# Mutating a helical minibinder against the repressor YtrA

The starting design was a 73-residue helical minibinder, set against the HTH-type transcriptional repressor YtrA from Spirochaetota.

Target sequence: MQFNTLSPIYLQIAQYMHDLILNRVWNDGERIPSVRDMAMELEVNPNTVIRTYALLQDEGTLENQRGIGYFTAKDARSLVLKQRRERFFKKEVPALLSTMETLGLTMEDLQKYAEHSRQEGDDHEDKSQEE

Starting binder: MKVEDLSEQERAFLILIYLGGSLTEEQRAEAERLVAEYEREHGKLKNPARLFDNLSDEELDELYEEIEREYLQ

Here is the predicted structure of the unmutated complex.
């Protein structure tokens, strides 16, 4: 994993862990690496990992079983999805609407774009989807 | 907060957090005894990792090295 200089490393690790949960690399209720092992894997200071794990535990996405390890919560994925959706509507949508106003764009313009993008997706038929 | 300011009980929380399942059953039982003692005095902690928020990276590095020296061979 490579880190950028635009945000604190512990927040980048939190995003990474959220992505692992969302993509089902880590399933709900699953044991995750110890602070020591995660720090070794990511090549970061263990204090950075502790801060990240504490953040996710405060969110309710991680749970700690003392002497055994950290686990994703039983509802971890749904919690992360809810957080992403709330952030989307609270931050990203208002920013988008503000930009649309500046550019003179309407919801109809977005609908036309979304229809165009769906047509391009249909033209690139996805045959890699397997169960 | 300095490393010297951590009680034996508070340090036991860090041992459990840092090493997790790498502890032997005997080591885990001793650390659990210390954290139970802390919780009898102060109440159950929902997020024990927050105990260490005020320690510097250097102070925590010293603790990790000490913990590894004491608990890992």
């Amino acid at each position: 994993m490579q880190f950028n200089t635009l945000s604190p490393i512990y927040l980048q690790i939190a995003q990474y862990m959220h992505d692992l949960i969302l993509n089902r690399v880590w399933n709900d209720g699953e044991r995750i690496p110890s602070v020591r092992d995660m720090a070794m894997e990511l090549e970061v200071n263990p204090n950075t990992v502790i801060r990240t794990y504490a953040l996710l535990q405060d969110e309710g996405t991680l749970e700690n079983q003392r002497g055994i390890g950290y686990f994703t919560a039983k509802d971890a994925r749904s919690l992360v999805l809810k957080q992403r959706r709330e952030r989307f509507f609270k931050k990203e949508v208002p920013a988008l609407l503000s930009t649309m106003e500046t550019l003179g764009l309407t919801m109809e313009d977005l609908q036309k774009y979304a229809e165009h993008s769906r047509q391009e997706g249909d033209d690139h038929e996805d045959k890699s989807q397997e169960e | 907060m300095k490393v010297e300011d951590l009680s034996e009980q508070e340090r036991a929380f860090l041992i459990l957090i840092y090493l997790g399942g790498s502890l032997t059953e005997e080591q885990r039982a001793e650390a659990e005894r210390l954290v139970a003692e802390y919780e009898r005095e102060h109440g159950k902690l929902k997020n024990p990792a927050r105990l260490f928020d005020n320690l510097s990276d250097e102070e925590l590095d010293e603790l990790y090295e000490e913990i590894e020296r004491e608990y890992l061979q």

From the binder's first helix, I17 rested on target V35, I50 and Y70, while Y18 lay against target V35, R36 and P46. The second helix ran along the target's R66–G67 loop, the third met target A54 and D58, and the fourth covered target R36, N45, P46 and N47. Binder E39, R50 and E68 formed salt bridges with target R66, D58 and R36, respectively.

All structures and binding outcomes here are predictions from modeled interfaces, not measurements. Each candidate was made from the best design so far and compared with it.

## G20Q

G20Q left predicted binding about the same and was not kept. The loop glycine had grazed target I68. Glutamine reached target S34 and G69, but binder I17 lost its contact with target Y70, perhaps offsetting the gain.

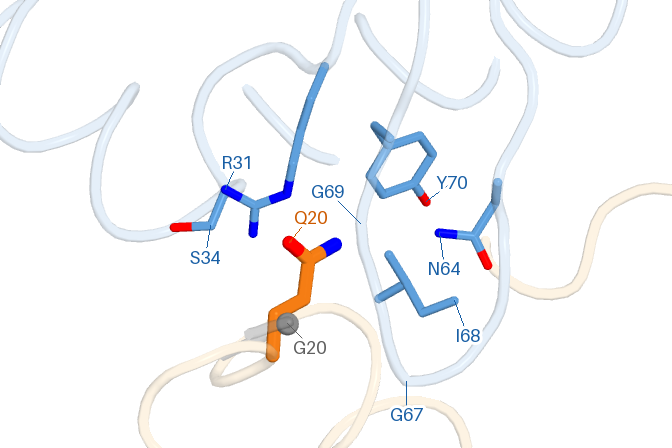
G20Q near target S34, I68, G69 and Y70, with the old side chain gray, the new one orange and target residues blue. Each close-up shows one of several predicted models, with close polar atoms joined by dashes; the description keeps to bonds found in a majority of the models.

## I17A and A49V

This pair ranked about level with the start, which stayed in place. Alanine at 17 kept target Y70 but gave up V35 and I50, while valine at 49 added target I50 to its A54 contact. One mutation may have compensated for the other.

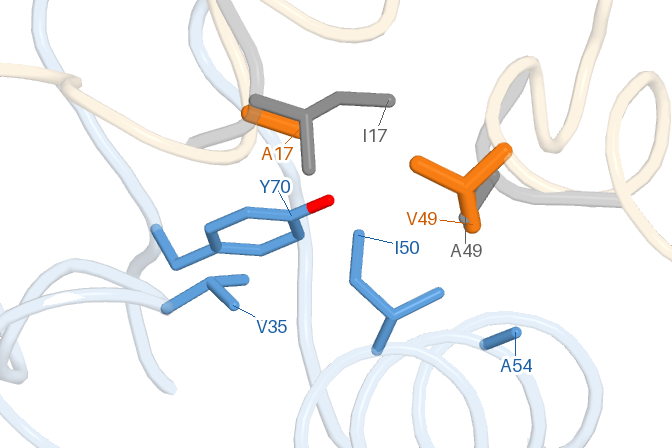
I17A and A49V with target V35, I50, A54 and Y70.

## R28A

R28A made no appreciable difference to the ranking and was set aside. The second-helix arginine had leaned on target G67, which alanine hardly reached, so that packing apparently contributed little.

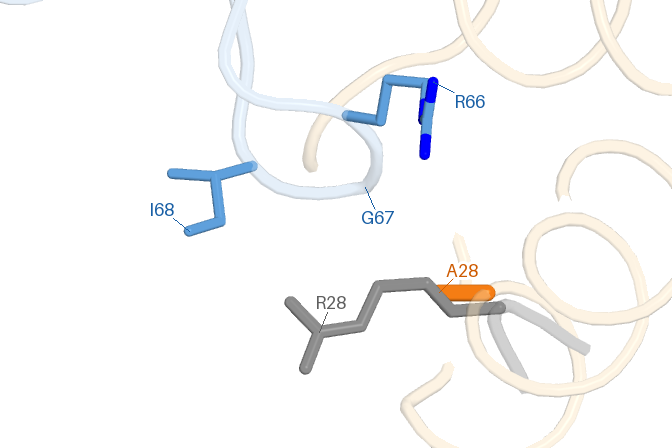
R28A beside target R66, G67 and I68.

## I17Y and L60M

Together, I17Y and L60M were predicted to weaken binding. The isoleucine had sat among target V35, I50 and Y70, and the leucine against target N47. The candidate could not be placed reliably, so crowding by the tyrosine is only a guess.

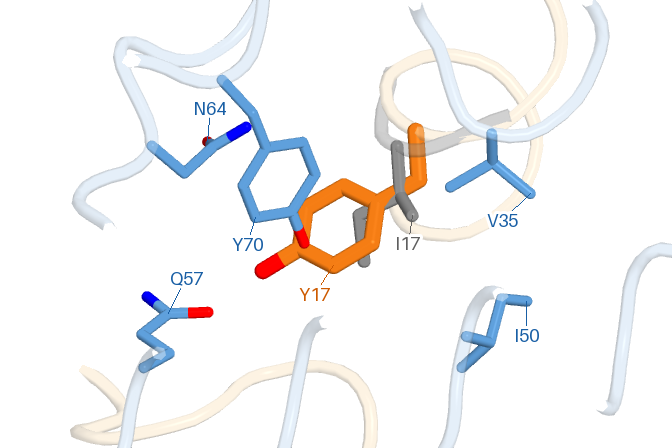
I17Y among target V35, I50 and Y70.

## Y18R and E68D

The candidate with Y18R and E68D ranked far worse, and its placement was uncertain. Both original residues had engaged target R36, the tyrosine by packing and a backbone hydrogen bond, the glutamate by a salt bridge. Arginine could repel R36, and the shorter aspartate might not reach it.

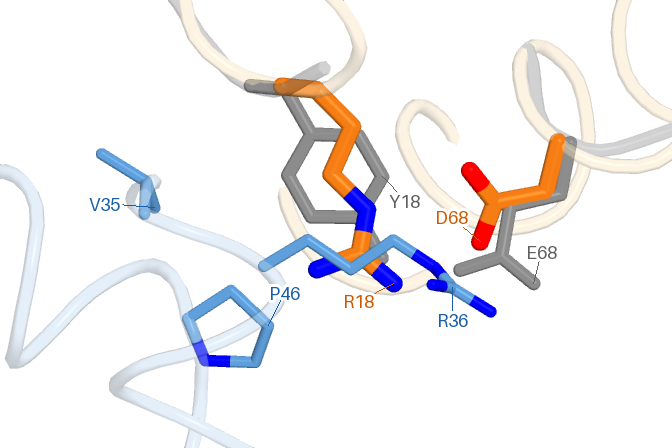
Y18R and E68D laid onto the earlier design's pose, with target V35, R36 and P46.

## R28H and E68W

R28H with E68W was expected to hurt, and gave no dependable model of the complex. Tryptophan could not replace the salt bridge to target R36. That seems a likelier cause than disturbing the contact with target G67, since alanine at 28 had been tolerated.

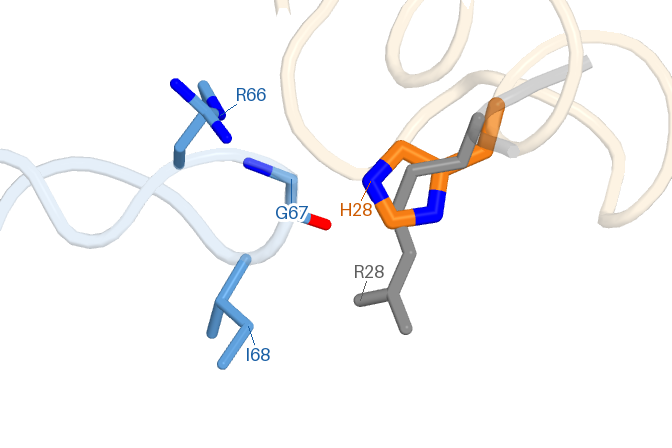
R28H near target R66, G67 and I68.

## G21D

G21D was predicted to strengthen binding greatly and became the best design so far. The loop glycine had only brushed target R31 and I68, whereas aspartate formed a salt bridge with R31. Pairing that positive charge probably explains the gain.

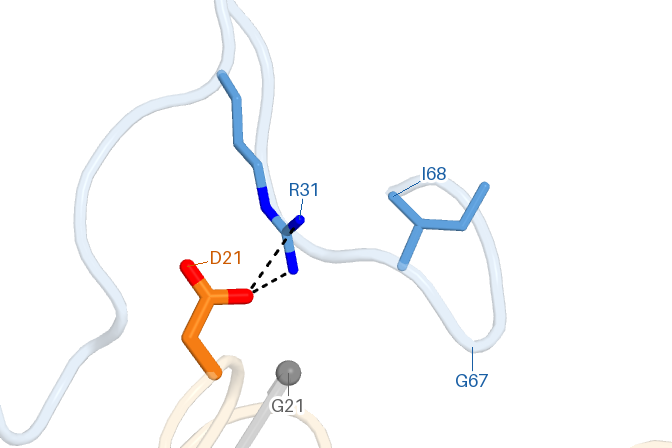
G21D with target R31, G67 and I68.

## D61N

With D61N the ranking hardly moved, and aspartate stayed. In the G21D design it had only skimmed target N45 and N47. Asparagine hydrogen-bonded to N45, and binder R28 gained a bond to the target G67 backbone, but binder L16 left G67 and binder Y18 lost a backbone hydrogen bond to target S34.

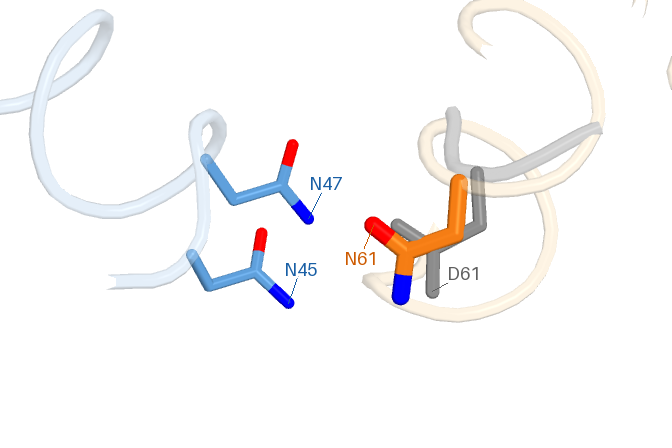
D61N beside target N45 and N47.

## I17M and L72F

These mutations were predicted to diminish binding sharply. Methionine kept the backbone hydrogen bond to target V35 and the contact with Y70, but no longer packed against V35 or I50. Binder Y18 also slipped off target V35. Phenylalanine lay on target R36 as leucine had, so the visible losses centered on the hydrophobic patch.

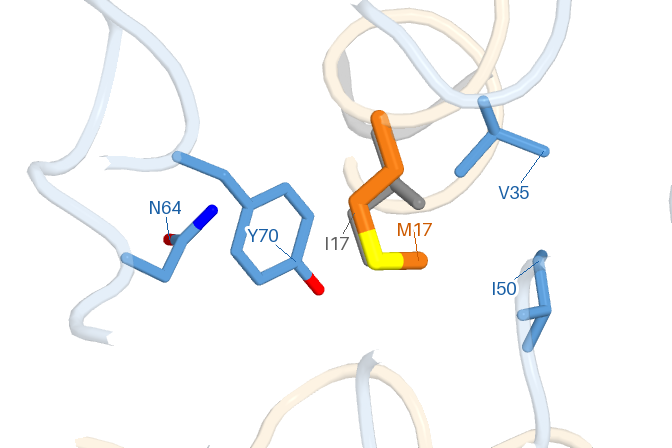
I17M with target V35, I50 and Y70.

## R50E

On its own, R50E ranked far worse. The third-helix arginine had covered target A54 and paired with D58. Glutamate held no lasting contact, and binder N47 lost its grip on A54 too. Putting an acid opposite D58 probably turned attraction into repulsion.

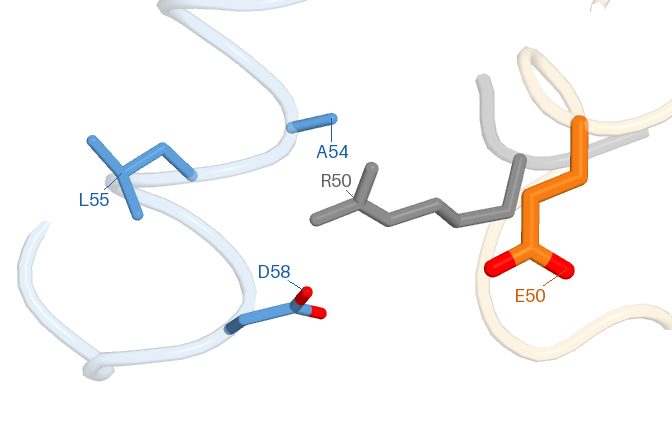
R50E facing target A54, L55 and D58.

## E32I and A36E

E32I with A36E was expected to help, and both were carried forward. Isoleucine lay on target G67 as glutamate had, and position 36 remained at the fringe of target R66. Binder R28 gained a hydrogen bond to the G67 backbone, though binder K44 came near the like-charged R66. A less polar cover for G67 or extra negative charge near R66 may have helped, but the contacts do not settle it.

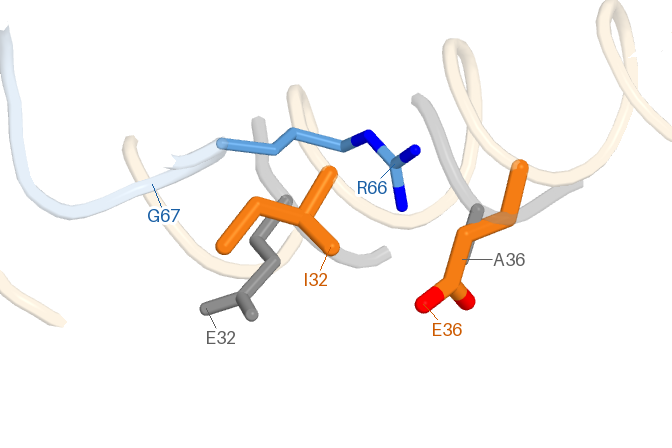
E32I and A36E along target R66 and G67.

## L14F and Y64I

The L14F and Y64I candidate was predicted to bind better and became the best design so far. Phenylalanine packed against target I50, which leucine had scarcely reached. Isoleucine kept target P46 but dropped the tyrosine's hydrogen bond to target N47. Binder I17 withdrew from target V35 and I50, and binder N47 stopped packing on target A54. The ring may have taken over covering I50, although neither mutation was tried alone.

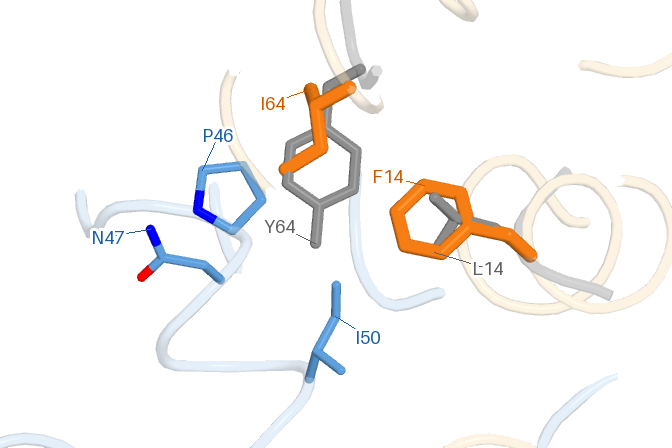
L14F and Y64I with target P46, N47 and I50.

## E36R and E39F

This combination ranked far worse and yielded no trustworthy pose. Binder E39 had formed a salt bridge with target R66, with E36 nearby. The mutations removed both acids and added a positive charge, plausibly a poor match for that arginine.

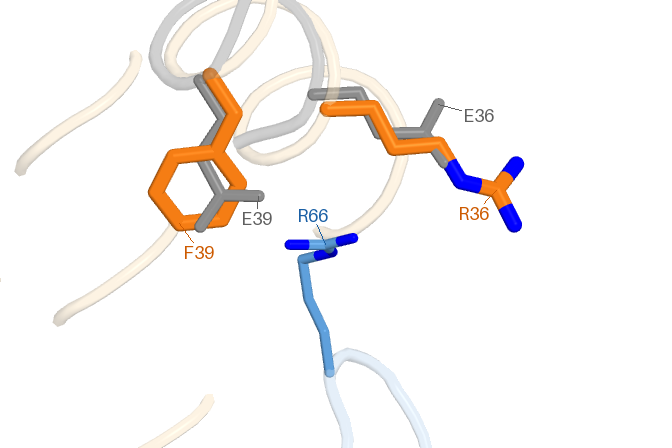
E36R and E39F laid onto the earlier design's pose beside target R66.

## I17M and I64L

I17M with I64L was predicted to weaken binding substantially. Methionine added target V35 and I50 to the Y70 contact and made a backbone hydrogen bond to V35, while leucine stayed on target P46. However, binder D61 lost its hydrogen bond to target N45, and binder R28 approached the positive target R31. These shifts do not clearly explain so large a drop.

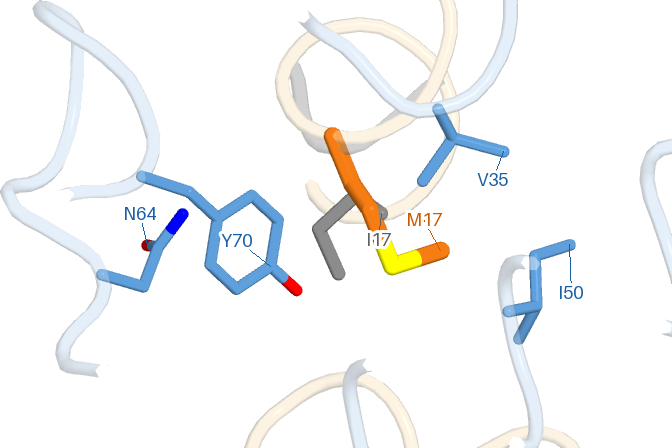
I17M among target V35, I50 and Y70.

## E39F

E39F alone was expected to hurt badly, again leaving the pose uncertain. Phenylalanine cannot form the glutamate's salt bridge to target R66. This mutation could therefore account for the earlier drop without any contribution from E36R.

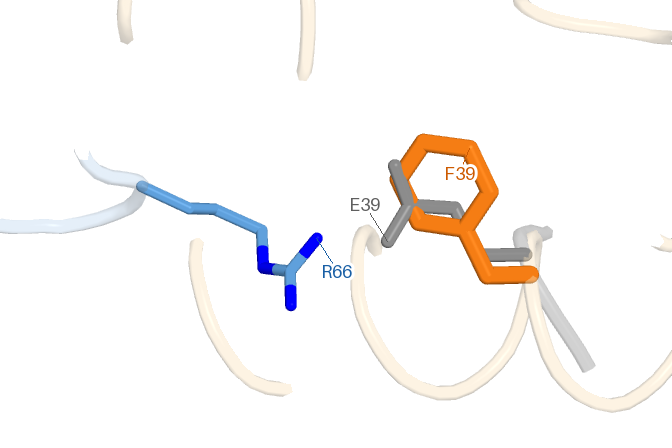
E39F laid onto the earlier design's pose next to target R66.

## F14D and R50F

The candidate carrying F14D and R50F ranked far worse, with no reliable placement. Aspartate put a charge where the ring had covered target I50, and phenylalanine removed the partner of target D58. Either could be costly, and the latter fits the R50E result.

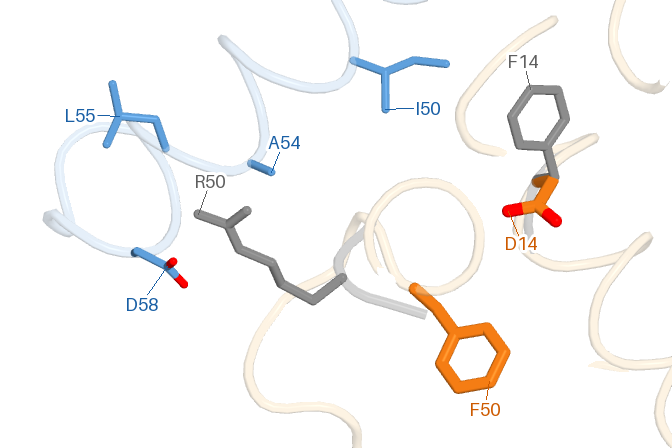
F14D and R50F laid onto the earlier design's pose, with target I50, A54, L55 and D58.

## I17G and V35I

Paired, I17G and V35I were predicted to bind much worse. Glycine lost target Y70, though its backbone hydrogen-bonded to target V35, and the new isoleucine stayed on target R66. Despite added packing along the R66–G67 loop, binder K46, N47 and R50 lost contacts with target Q57 or A54. Glycine may have loosened the first helix and shifted the binder.

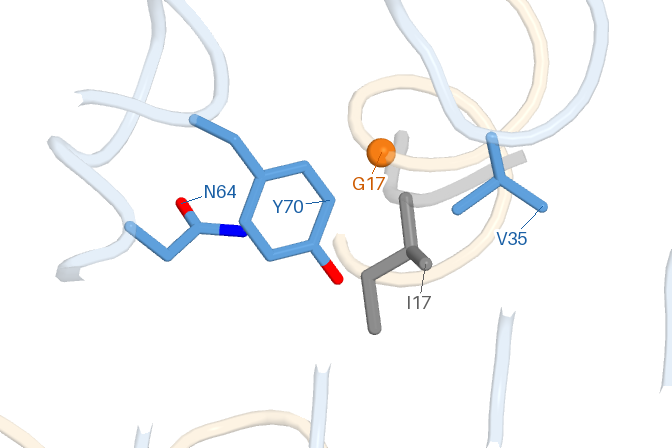
I17G near target V35 and Y70.

## D21Y and V35Y

D21Y with V35Y ranked worse. Tyrosine at 21 traded the salt bridge to target R31 for packing on R31 and I68. Tyrosine at 35 spread from target R66 onto G67, and binder R28 lost its hydrogen bond to that glycine. The extra packing apparently did not make up for the lost polar contacts.

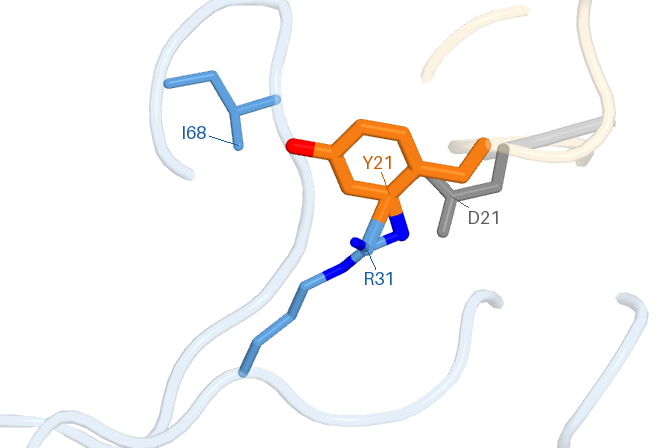
D21Y with target R31 and I68.

## What the predictions favor for YtrA

The best design overall carried L14F, G21D, E32I, A36E and Y64I. It ranked far better than the start, and its interface was modeled with confidence.

Final binder: MKVEDLSEQERAFFILIYLGDSLTEEQRAEAIRLVEEYEREHGKLKNPARLFDNLSDEELDELIEEIEREYLQ

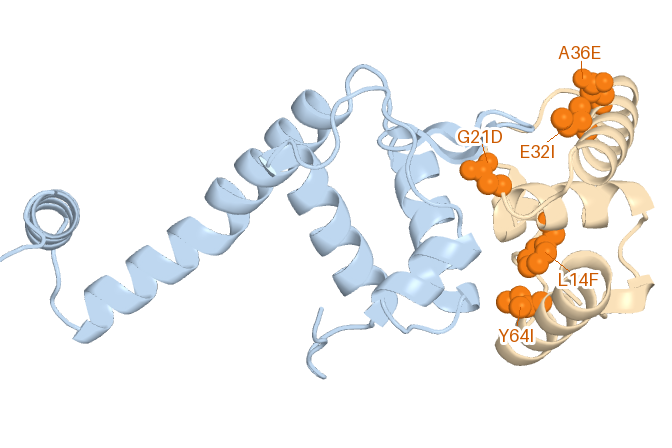
The final complex, with the target pale blue, the binder pale orange and side chains that differ from the start as orange spheres.

The predictions favored complementary charges most clearly: aspartate at binder 21 for target R31, glutamate at 39 for target R66, and arginine at 50 for target D58. Single mutations supported each. Glutamate at 68, facing target R36, also looked worth keeping, although it was only changed in pairs.

Among these charges, the favored binder covered the target's hydrophobic surface, with F14 on target I50, I17 on Y70, Y18 on V35 and P46, and I64 on P46. Its I32 lay on target G67, while its N47 and D61 supplied hydrogen bonds to target D58 and N45, respectively. Binder positions 20, 28 and 61 each tolerated a substitution.

The predictions argued against reversing the salt-bridging charges or replacing them with aromatic rings. They also urged caution at binder 17, where tyrosine, methionine and glycine appeared only in worse-ranking pairs. Added contact did not by itself mean better predicted binding.